Biochemist: How does a helical minibinder grip a surface where greasy side chains lie among lysines and arginines? That is the problem posed by this site on the symmetrical bis(5'-nucleosyl)-tetraphosphatase of Facklamia.

The target: MKMITYQTNWLTISRDELIERLRIKLSPKRFKHVLGVEATGMMLAKRYHESVEKVSIVCLMHDYAKEMPDAQLLELALAYYPKENLRLANGAIWHGFAAAQICRQEFACQDDEILQAIAFHTTGQPDMSQLAKILYLADYIEPGRQFEGVDRIRKKAFENLDQACYDKIRMSFSHLMDQSAVIYPLQLEAYNAWTQRIKKEGVI

The starting binder: MSKAKKLLQKLWDIYQYWNDNYEDLTEEEVEELTAEAASIAEELAKEEMDEDEEFEFAMLMLAARVVLEAYDYELEEEEEQ

Structure prediction before any mutation:
Amino acid sequence: MKMITYQTNWLTISRDELIERLRIKLSPKRFKHVLGVEATGMMLAKRYHESVEKVSIVCLMHDYAKEMPDAQLLELALAYYPKENLRLANGAIWHGFAAAQICRQEFACQDDEILQAIAFHTTGQPDMSQLAKILYLADYIEPGRQFEGVDRIRKKAFENLDQACYDKIRMSFSHLMDQSAVIYPLQLEAYNAWTQRIKKEGVI
Amino acid sequence: MSKAKKLLQKLWDIYQYWNDNYEDLTEEEVEELTAEAASIAEELAKEEMDEDEEFEFAMLMLAARVVLEAYDYELEEEEEQ
Repeated sequence: MKMITYQTNWLTISRDELIERLRIKLSPKRFKHVLGVEATGMMLAKRYHESVEKVSIVCLMHDYAKEMPDAQLLELALAYYPKENLRLANGAIWHGFAAAQICRQEFACQDDEILQAIAFHTTGQPDMSQLAKILYLADYIEPGRQFEGVDRIRKKAFENLDQACYDKIRMSFSHLMDQSAVIYPLQLEAYNAWTQRIKKEGVI
Repeated sequence: MSKAKKLLQKLWDIYQYWNDNYEDLTEEEVEELTAEAASIAEELAKEEMDEDEEFEFAMLMLAARVVLEAYDYELEEEEEQ
């Protein structure tokens, strides 16, 4: 598969430069995950007729801040998403907002669709763009994932984007409960909104 | 299990081994894994695959590309140090 060349001005850096920064900033395991997310996302972009360049950008950016110290993560997260209850969360919630802030501040991205897809990729949102849905799923089904049931979700992701997203929302919520993890309020809001929508459509 | 499904499973096993060990594999080991995968892929090319098997093969090819790209970047990091 030939990798794309960025031809728009959504970012001030090329894909090659972004890849090199990711290689330096992330552990080898996390870097491989990010490459897998991009590759998976680009296949979904073709399937659903989304901008392949936008998908590449959000997939590569989503974990850009993943391995930063907690103090930096919280500072960047609050700069992008100034909600006081973020202080009660953790790096799993903060890194998406932090990556969006870096994308906006350091790489001069002004596209709200790109920024929101990155920012909310861990929590999901009540109402997600197609771009956001693709990143949300690609992060969950990239080839390195080995959880029970992943192959079924991979196949569903290419058949019905919304149903696959809802499956991830349900499974992620269940996993957090099994781990006795604190659930950030936005995750509950996303679960409730998606559950109501899917039930009204008669799918579940 | 069909012959195609058995061949796909062998390819998944090779991918999984590479994925779990790619930071530690020598160039010789990568060549051996690649040669084994190529032999299995040639056998698979002779088989008819149903829709599910074709999807699985597409995902496997994606997985292999990702691991190869990550391995190539790991080699560049070692040369820089």

Structural biologist: All structures and outcomes here are computed, not measured. Replacements are always in the binder, and the residues they touch are the target's. The binder presents its first and third helices.

Biochemist: The first trial makes F55W and E80D. F55 rests against R154, K155 and F158; E80 pairs with R23. Does this variant bind more tightly than the start?

Structural biologist: No, far less tightly, by prediction. No reliable bound arrangement emerges, so neither replacement can be singled out.

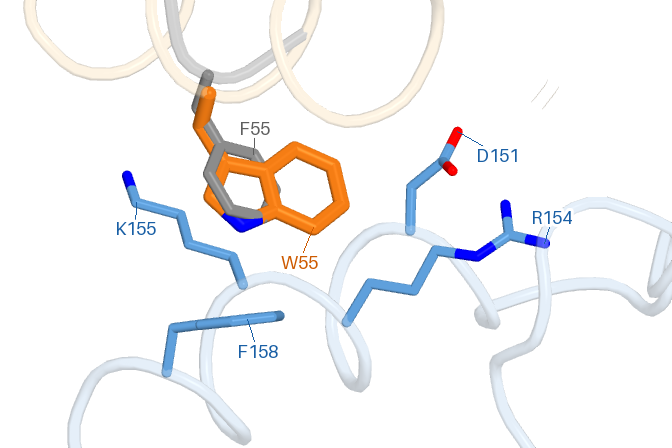
F55W beside target D151, R154, K155 and F158, with the old side chain gray, the new orange and target residues blue. The close-ups each come from a single predicted structure, whose polar contacts are dashed; a bond that most other predictions lack is treated as absent in the text.

Biochemist: Next are Y22F and M59F. Y22 lies against P28 and K32, hydrogen-bonding to the P28 backbone; M59 grazes R154. Do they compromise binding?

Structural biologist: No, they're a predicted improvement, and both carry forward. F22 keeps the packing without the hydrogen bond, while F59 settles against P143 and R154. A flat ring may suit that proline and arginine stem, though the credit is shared.

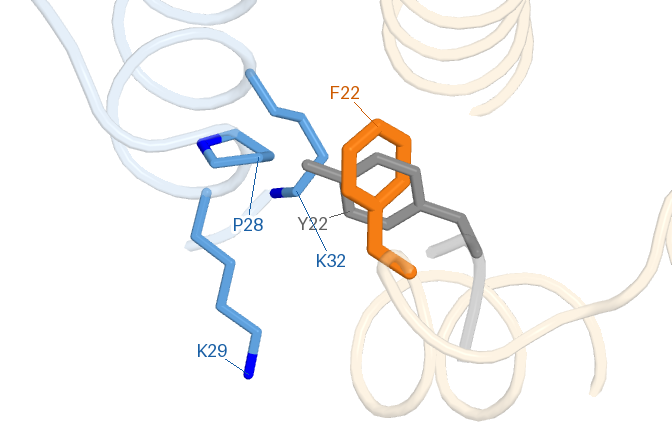
Y22F near target P28, K29 and K32.

Biochemist: Now Q16E, F59L, R65K and A70G. Q16 skims Q146, F59 has its new contacts, R65 touches M1 and A70 touches K32. Do these strengthen the hold?

Structural biologist: No, predicted binding gets much weaker, with no dependable placement. Losing the ring or loosening the helix with glycine could contribute.

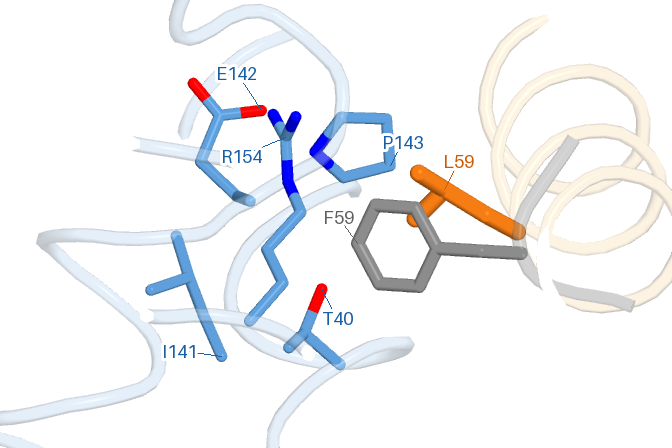
F59L among target T40, I141, E142, P143 and R154.

Biochemist: Take D52N, F55L, F59M and E77D. D52 pairs with K155, E77 with R23, and both phenylalanines lean on R154. Gain or loss?

Structural biologist: Seemingly a large predicted loss. The docking is again too uncertain to read, so the cause stays open.

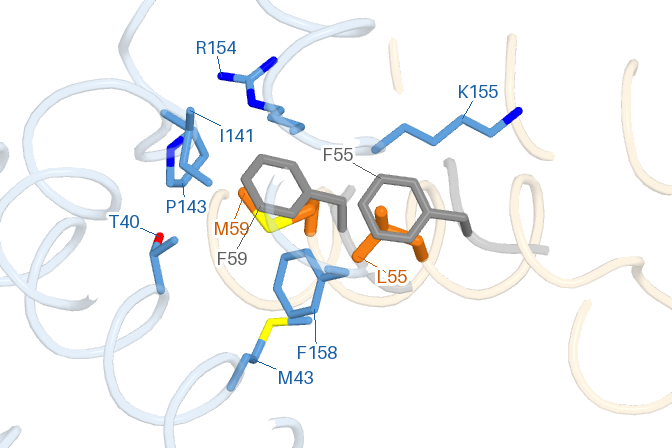
F59M and F55L near target T40, M43, P143, R154 and F158.

Biochemist: Then N19S, E56Q, A63G and E74Y. N19 hydrogen-bonds to K32, E56 has no lasting partner, A63 touches P143 and E74 touches P28. Is binding worse or better?

Structural biologist: Better, most likely, in the model, and all carry forward. S19 keeps the hydrogen bond, Q56 brushes D151 and G63 eases off P143. Y74 covers P28 and F31, and binder F59 now also reaches T40 and I141. An aromatic plausibly suits the P28 patch better than a carboxylate, but it isn't tested alone.

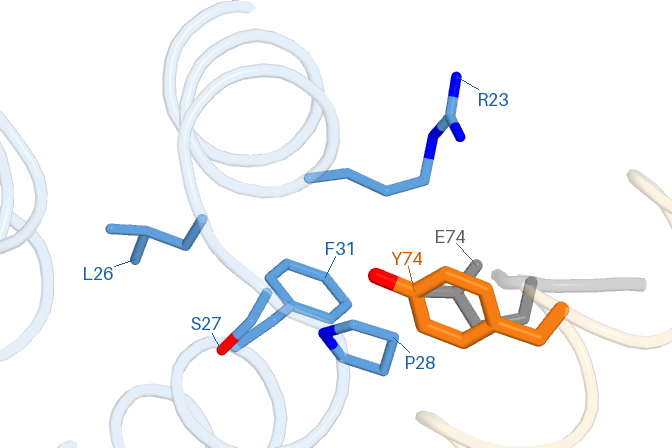
E74Y beside target R23, P28 and F31.

Biochemist: What about V67D and Y74F? V67 just reaches K32, and Y74 covers P28 and F31. Is this variant tighter than the running best?

Structural biologist: No, it's predicted to bind less tightly. Yet D67 forms a salt bridge with K32, and F74 keeps its partners and adds R23. Perhaps stripping water from aspartate costs more than the pairing returns; binder F59 also loses I141.

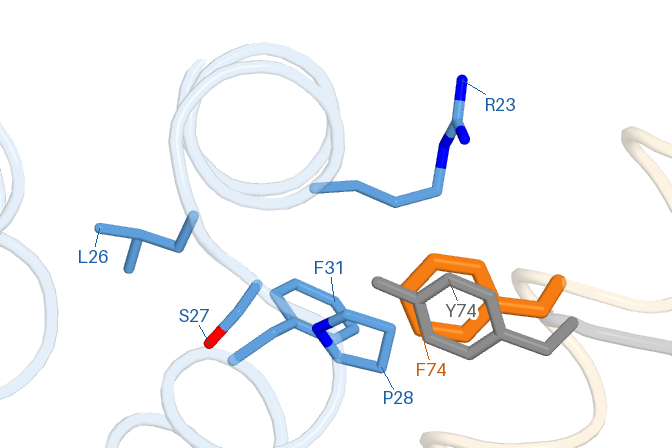
Y74F beside target R23, P28 and F31.

Biochemist: Consider Q56M, V66I, E69Q and E77R. Q56 brushes D151, V66 sits on L35 and G36, E69 touches L35 and E77 pairs with R23. Is binding compromised?

Structural biologist: Yes, the prediction says so. M56 still only brushes D151, I66 adds A39, and Q69 leaves L35, scarcely reaching M1. R77 puts a positive charge against R23, so repulsion is a reasonable suspect.

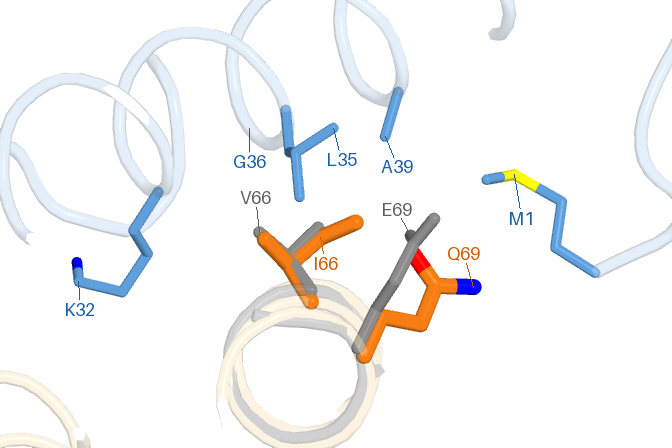
V66I and E69Q near target M1, L35, G36 and A39.

Biochemist: Next come E23I, D52E, F55W and F59Y. E23 touches P28, D52 pairs with K155, F55 meets R154, K155 and F158, and F59 spans T40, I141, P143, R154 and F158. Does the hold strengthen?

Structural biologist: No, modelled binding gets weaker. I23 keeps P28, but E52 loses its salt bridge, W55 loses R154, and Y59 retains only P143 and R154. Its hydroxyl may fit poorly in that largely nonpolar pocket.

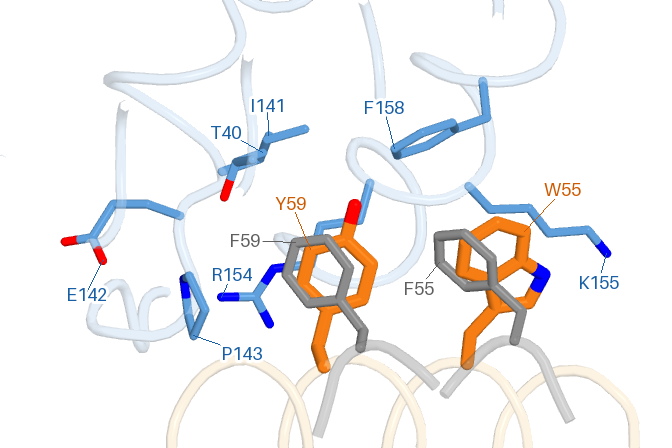
F59Y and F55W near target T40, I141, P143, R154, K155 and F158.

Biochemist: And F55V with E77A? F55 lies across R154, K155 and F158, and E77 pairs with R23. Would you call that a gain or a loss?

Structural biologist: Seemingly a gain in predicted binding, and both carry forward. V55 touches D151 and K155, A77 still touches R23, and binder E51 takes over the K155 salt bridge from D52. A compact residue at 55 may let the helix settle differently, though the pair is judged together.

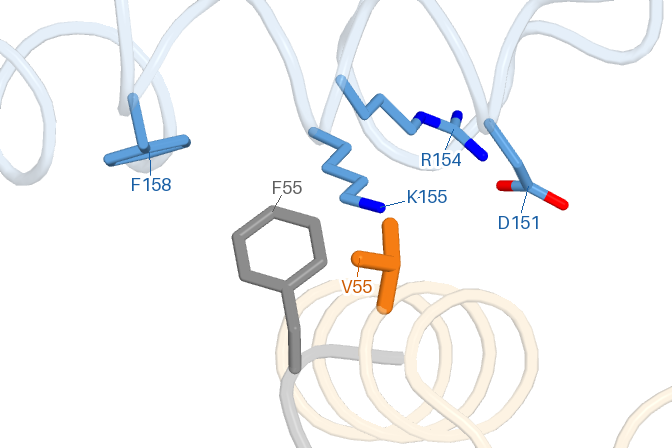
F55V beside target D151, R154, K155 and F158.

Biochemist: Now W12Y, Q16H, L62W and A70F. W12 and Q16 engage Q146, L62 nestles against A39, M43 and P143, and A70 meets F31. Does binding get worse or better?

Structural biologist: Much worse, most likely, as modelled. Y12 nearly leaves Q146, while H16 keeps its hydrogen bond. W62 trades A39 and P143 for F158, F70 spreads onto P28 and K32, and binder Y73 and Y74 each lose a hydrophobic partner. The bulky rings may prop the helix away.

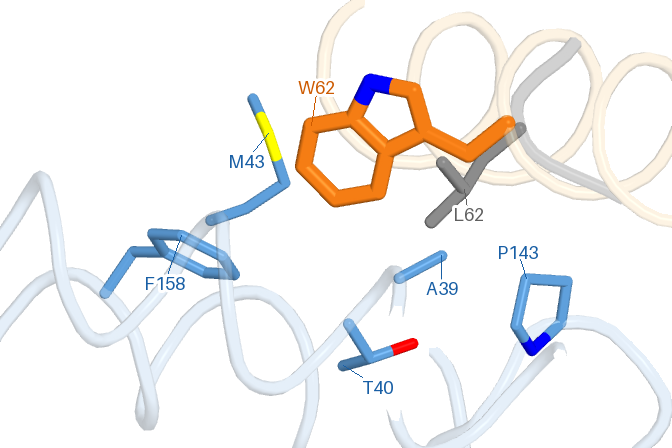
L62W among target A39, T40, M43, P143 and F158.

Biochemist: D50T and E80R alter residues with no lasting target contact. Does that variant bind more tightly?

Structural biologist: No, about as tightly, by prediction, so the running best stands. T50 remains unengaged. R80 pairs with E20 but also approaches R23, so attraction and repulsion may cancel.

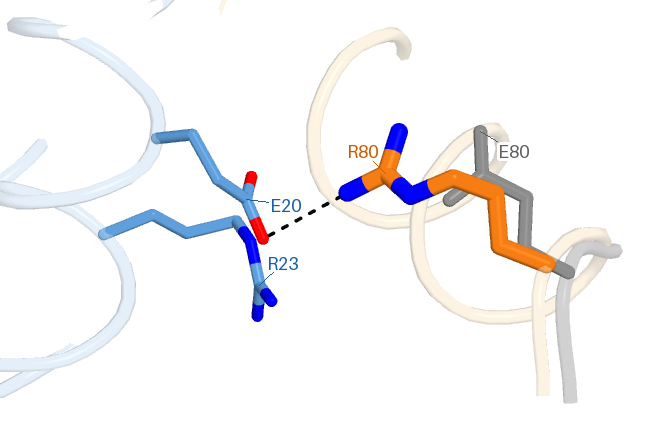
E80R near target E20 and R23.

Biochemist: Then W12R, Q16G, L68F and Y73I. W12 and Q16 engage Q146, L68 is unengaged, and Y73 hydrogen-bonds to R15 while covering I19, F31 and L35. Do they compromise binding?

Structural biologist: No, the variant roughly matches the running best in the prediction, without displacing it. R12, G16 and F68 find no stable partners, while I73 touches I19, R23 and F31. The Q146 contacts therefore look dispensable, and an aliphatic residue seems tolerable at 73.

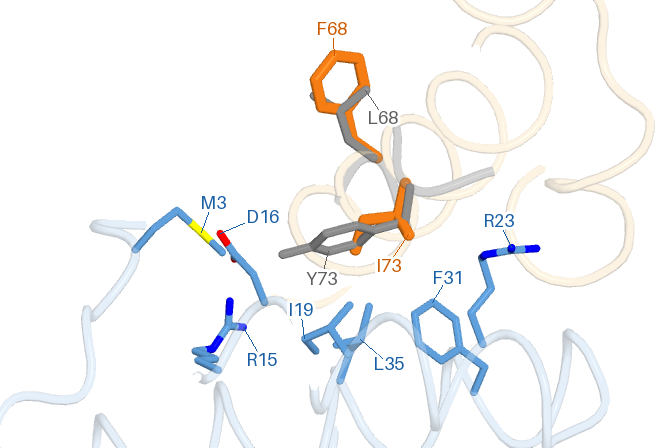
Y73I and L68F near target R15, I19, R23, F31 and L35.

Biochemist: Take F22Y, F59M, Y74G and A77E. F22 touches P28 and K32, F59 fills its pocket, Y74 covers R23, P28 and F31, and A77 touches R23. Do these strengthen the hold?

Structural biologist: No, computed binding gets far weaker. Y22 regains its hydrogen bond and E77 its salt bridge, though near the like-charged E20. M59 keeps only P143 and R154, and G74 loses contact altogether. The lost aromatic packing probably outweighs the restored polar bonds.

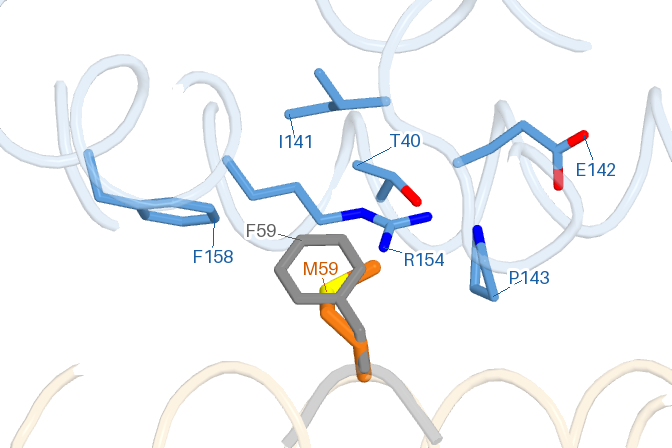
F59M among target T40, I141, P143, R154 and F158.

Biochemist: What of A58M and V67A? A58 has no regular partner, and V67 rests on K32. Gain or loss?

Structural biologist: Seemingly a loss, in the model. M58 reaches M43 and F158, while A67 nearly lets go of K32. Valine's cover of the lysine stem may matter, or methionine may crowd the interface.

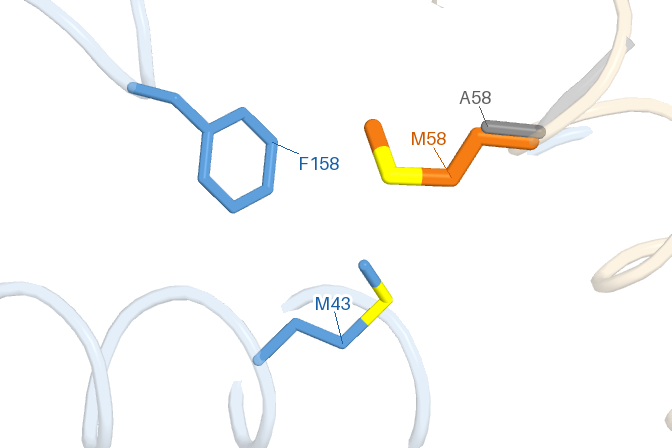
A58M beside target M43 and F158.

Biochemist: Now E23R, E51A, L62Y and E69I. E23 touches P28, E51 pairs with K155, L62 meets A39, M43 and P143, and E69 pairs with R15 while touching M1 and L35. Worse or better?

Structural biologist: Worse, most likely, by prediction. R23 of the binder keeps P28, and Y62 adds backbone hydrogen bonds to A39 and T40. But A51 and I69 give up their salt bridges, and shedding acids while adding arginine probably suits this basic surface poorly.

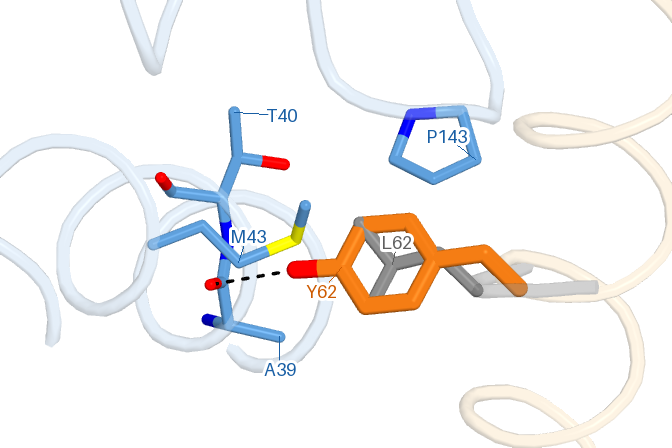
L62Y among target A39, T40, M43 and P143.

Biochemist: Which design is best overall?

Structural biologist: The one combining N19S, Y22F, F55V, E56Q, M59F, A63G, E74Y and E77A. Its predicted binding is far better than the start's, and its interface is confidently modelled.

Its sequence: MSKAKKLLQKLWDIYQYWSDNFEDLTEEEVEELTAEAASIAEELAKEEMDEDEEVQFAFLMLGARVVLEAYDYYLEAEEEQ

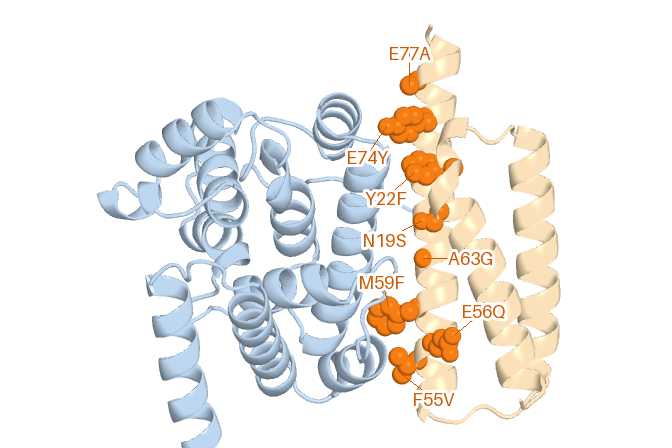
The final complex, with the target pale blue, the binder pale orange and side chains that differ from the start as orange spheres.

Biochemist: So what does this target want?

Structural biologist: The predictions favor a third helix anchored by aromatics: F59 in the pocket around target P143, and Y74 on target P28 and F31. Between them they favor modest nonpolar residues, binder L62, V66, V67 and A70, with a sizeable hydrophobe at 73 and compact ones at 55 and 77. Binder glutamates 51 and 69 pair with target K155 and R15, while F22 and S19 on the first helix hold target K32.

Since replacements come in groups, the cautions are inferences: avoid giving up phenylalanine at 59, putting large rings at 62 or 70, using tryptophan at 55, or facing target R23 with arginine at 77. An extra salt bridge or hydrogen bond does not by itself ensure better predicted binding.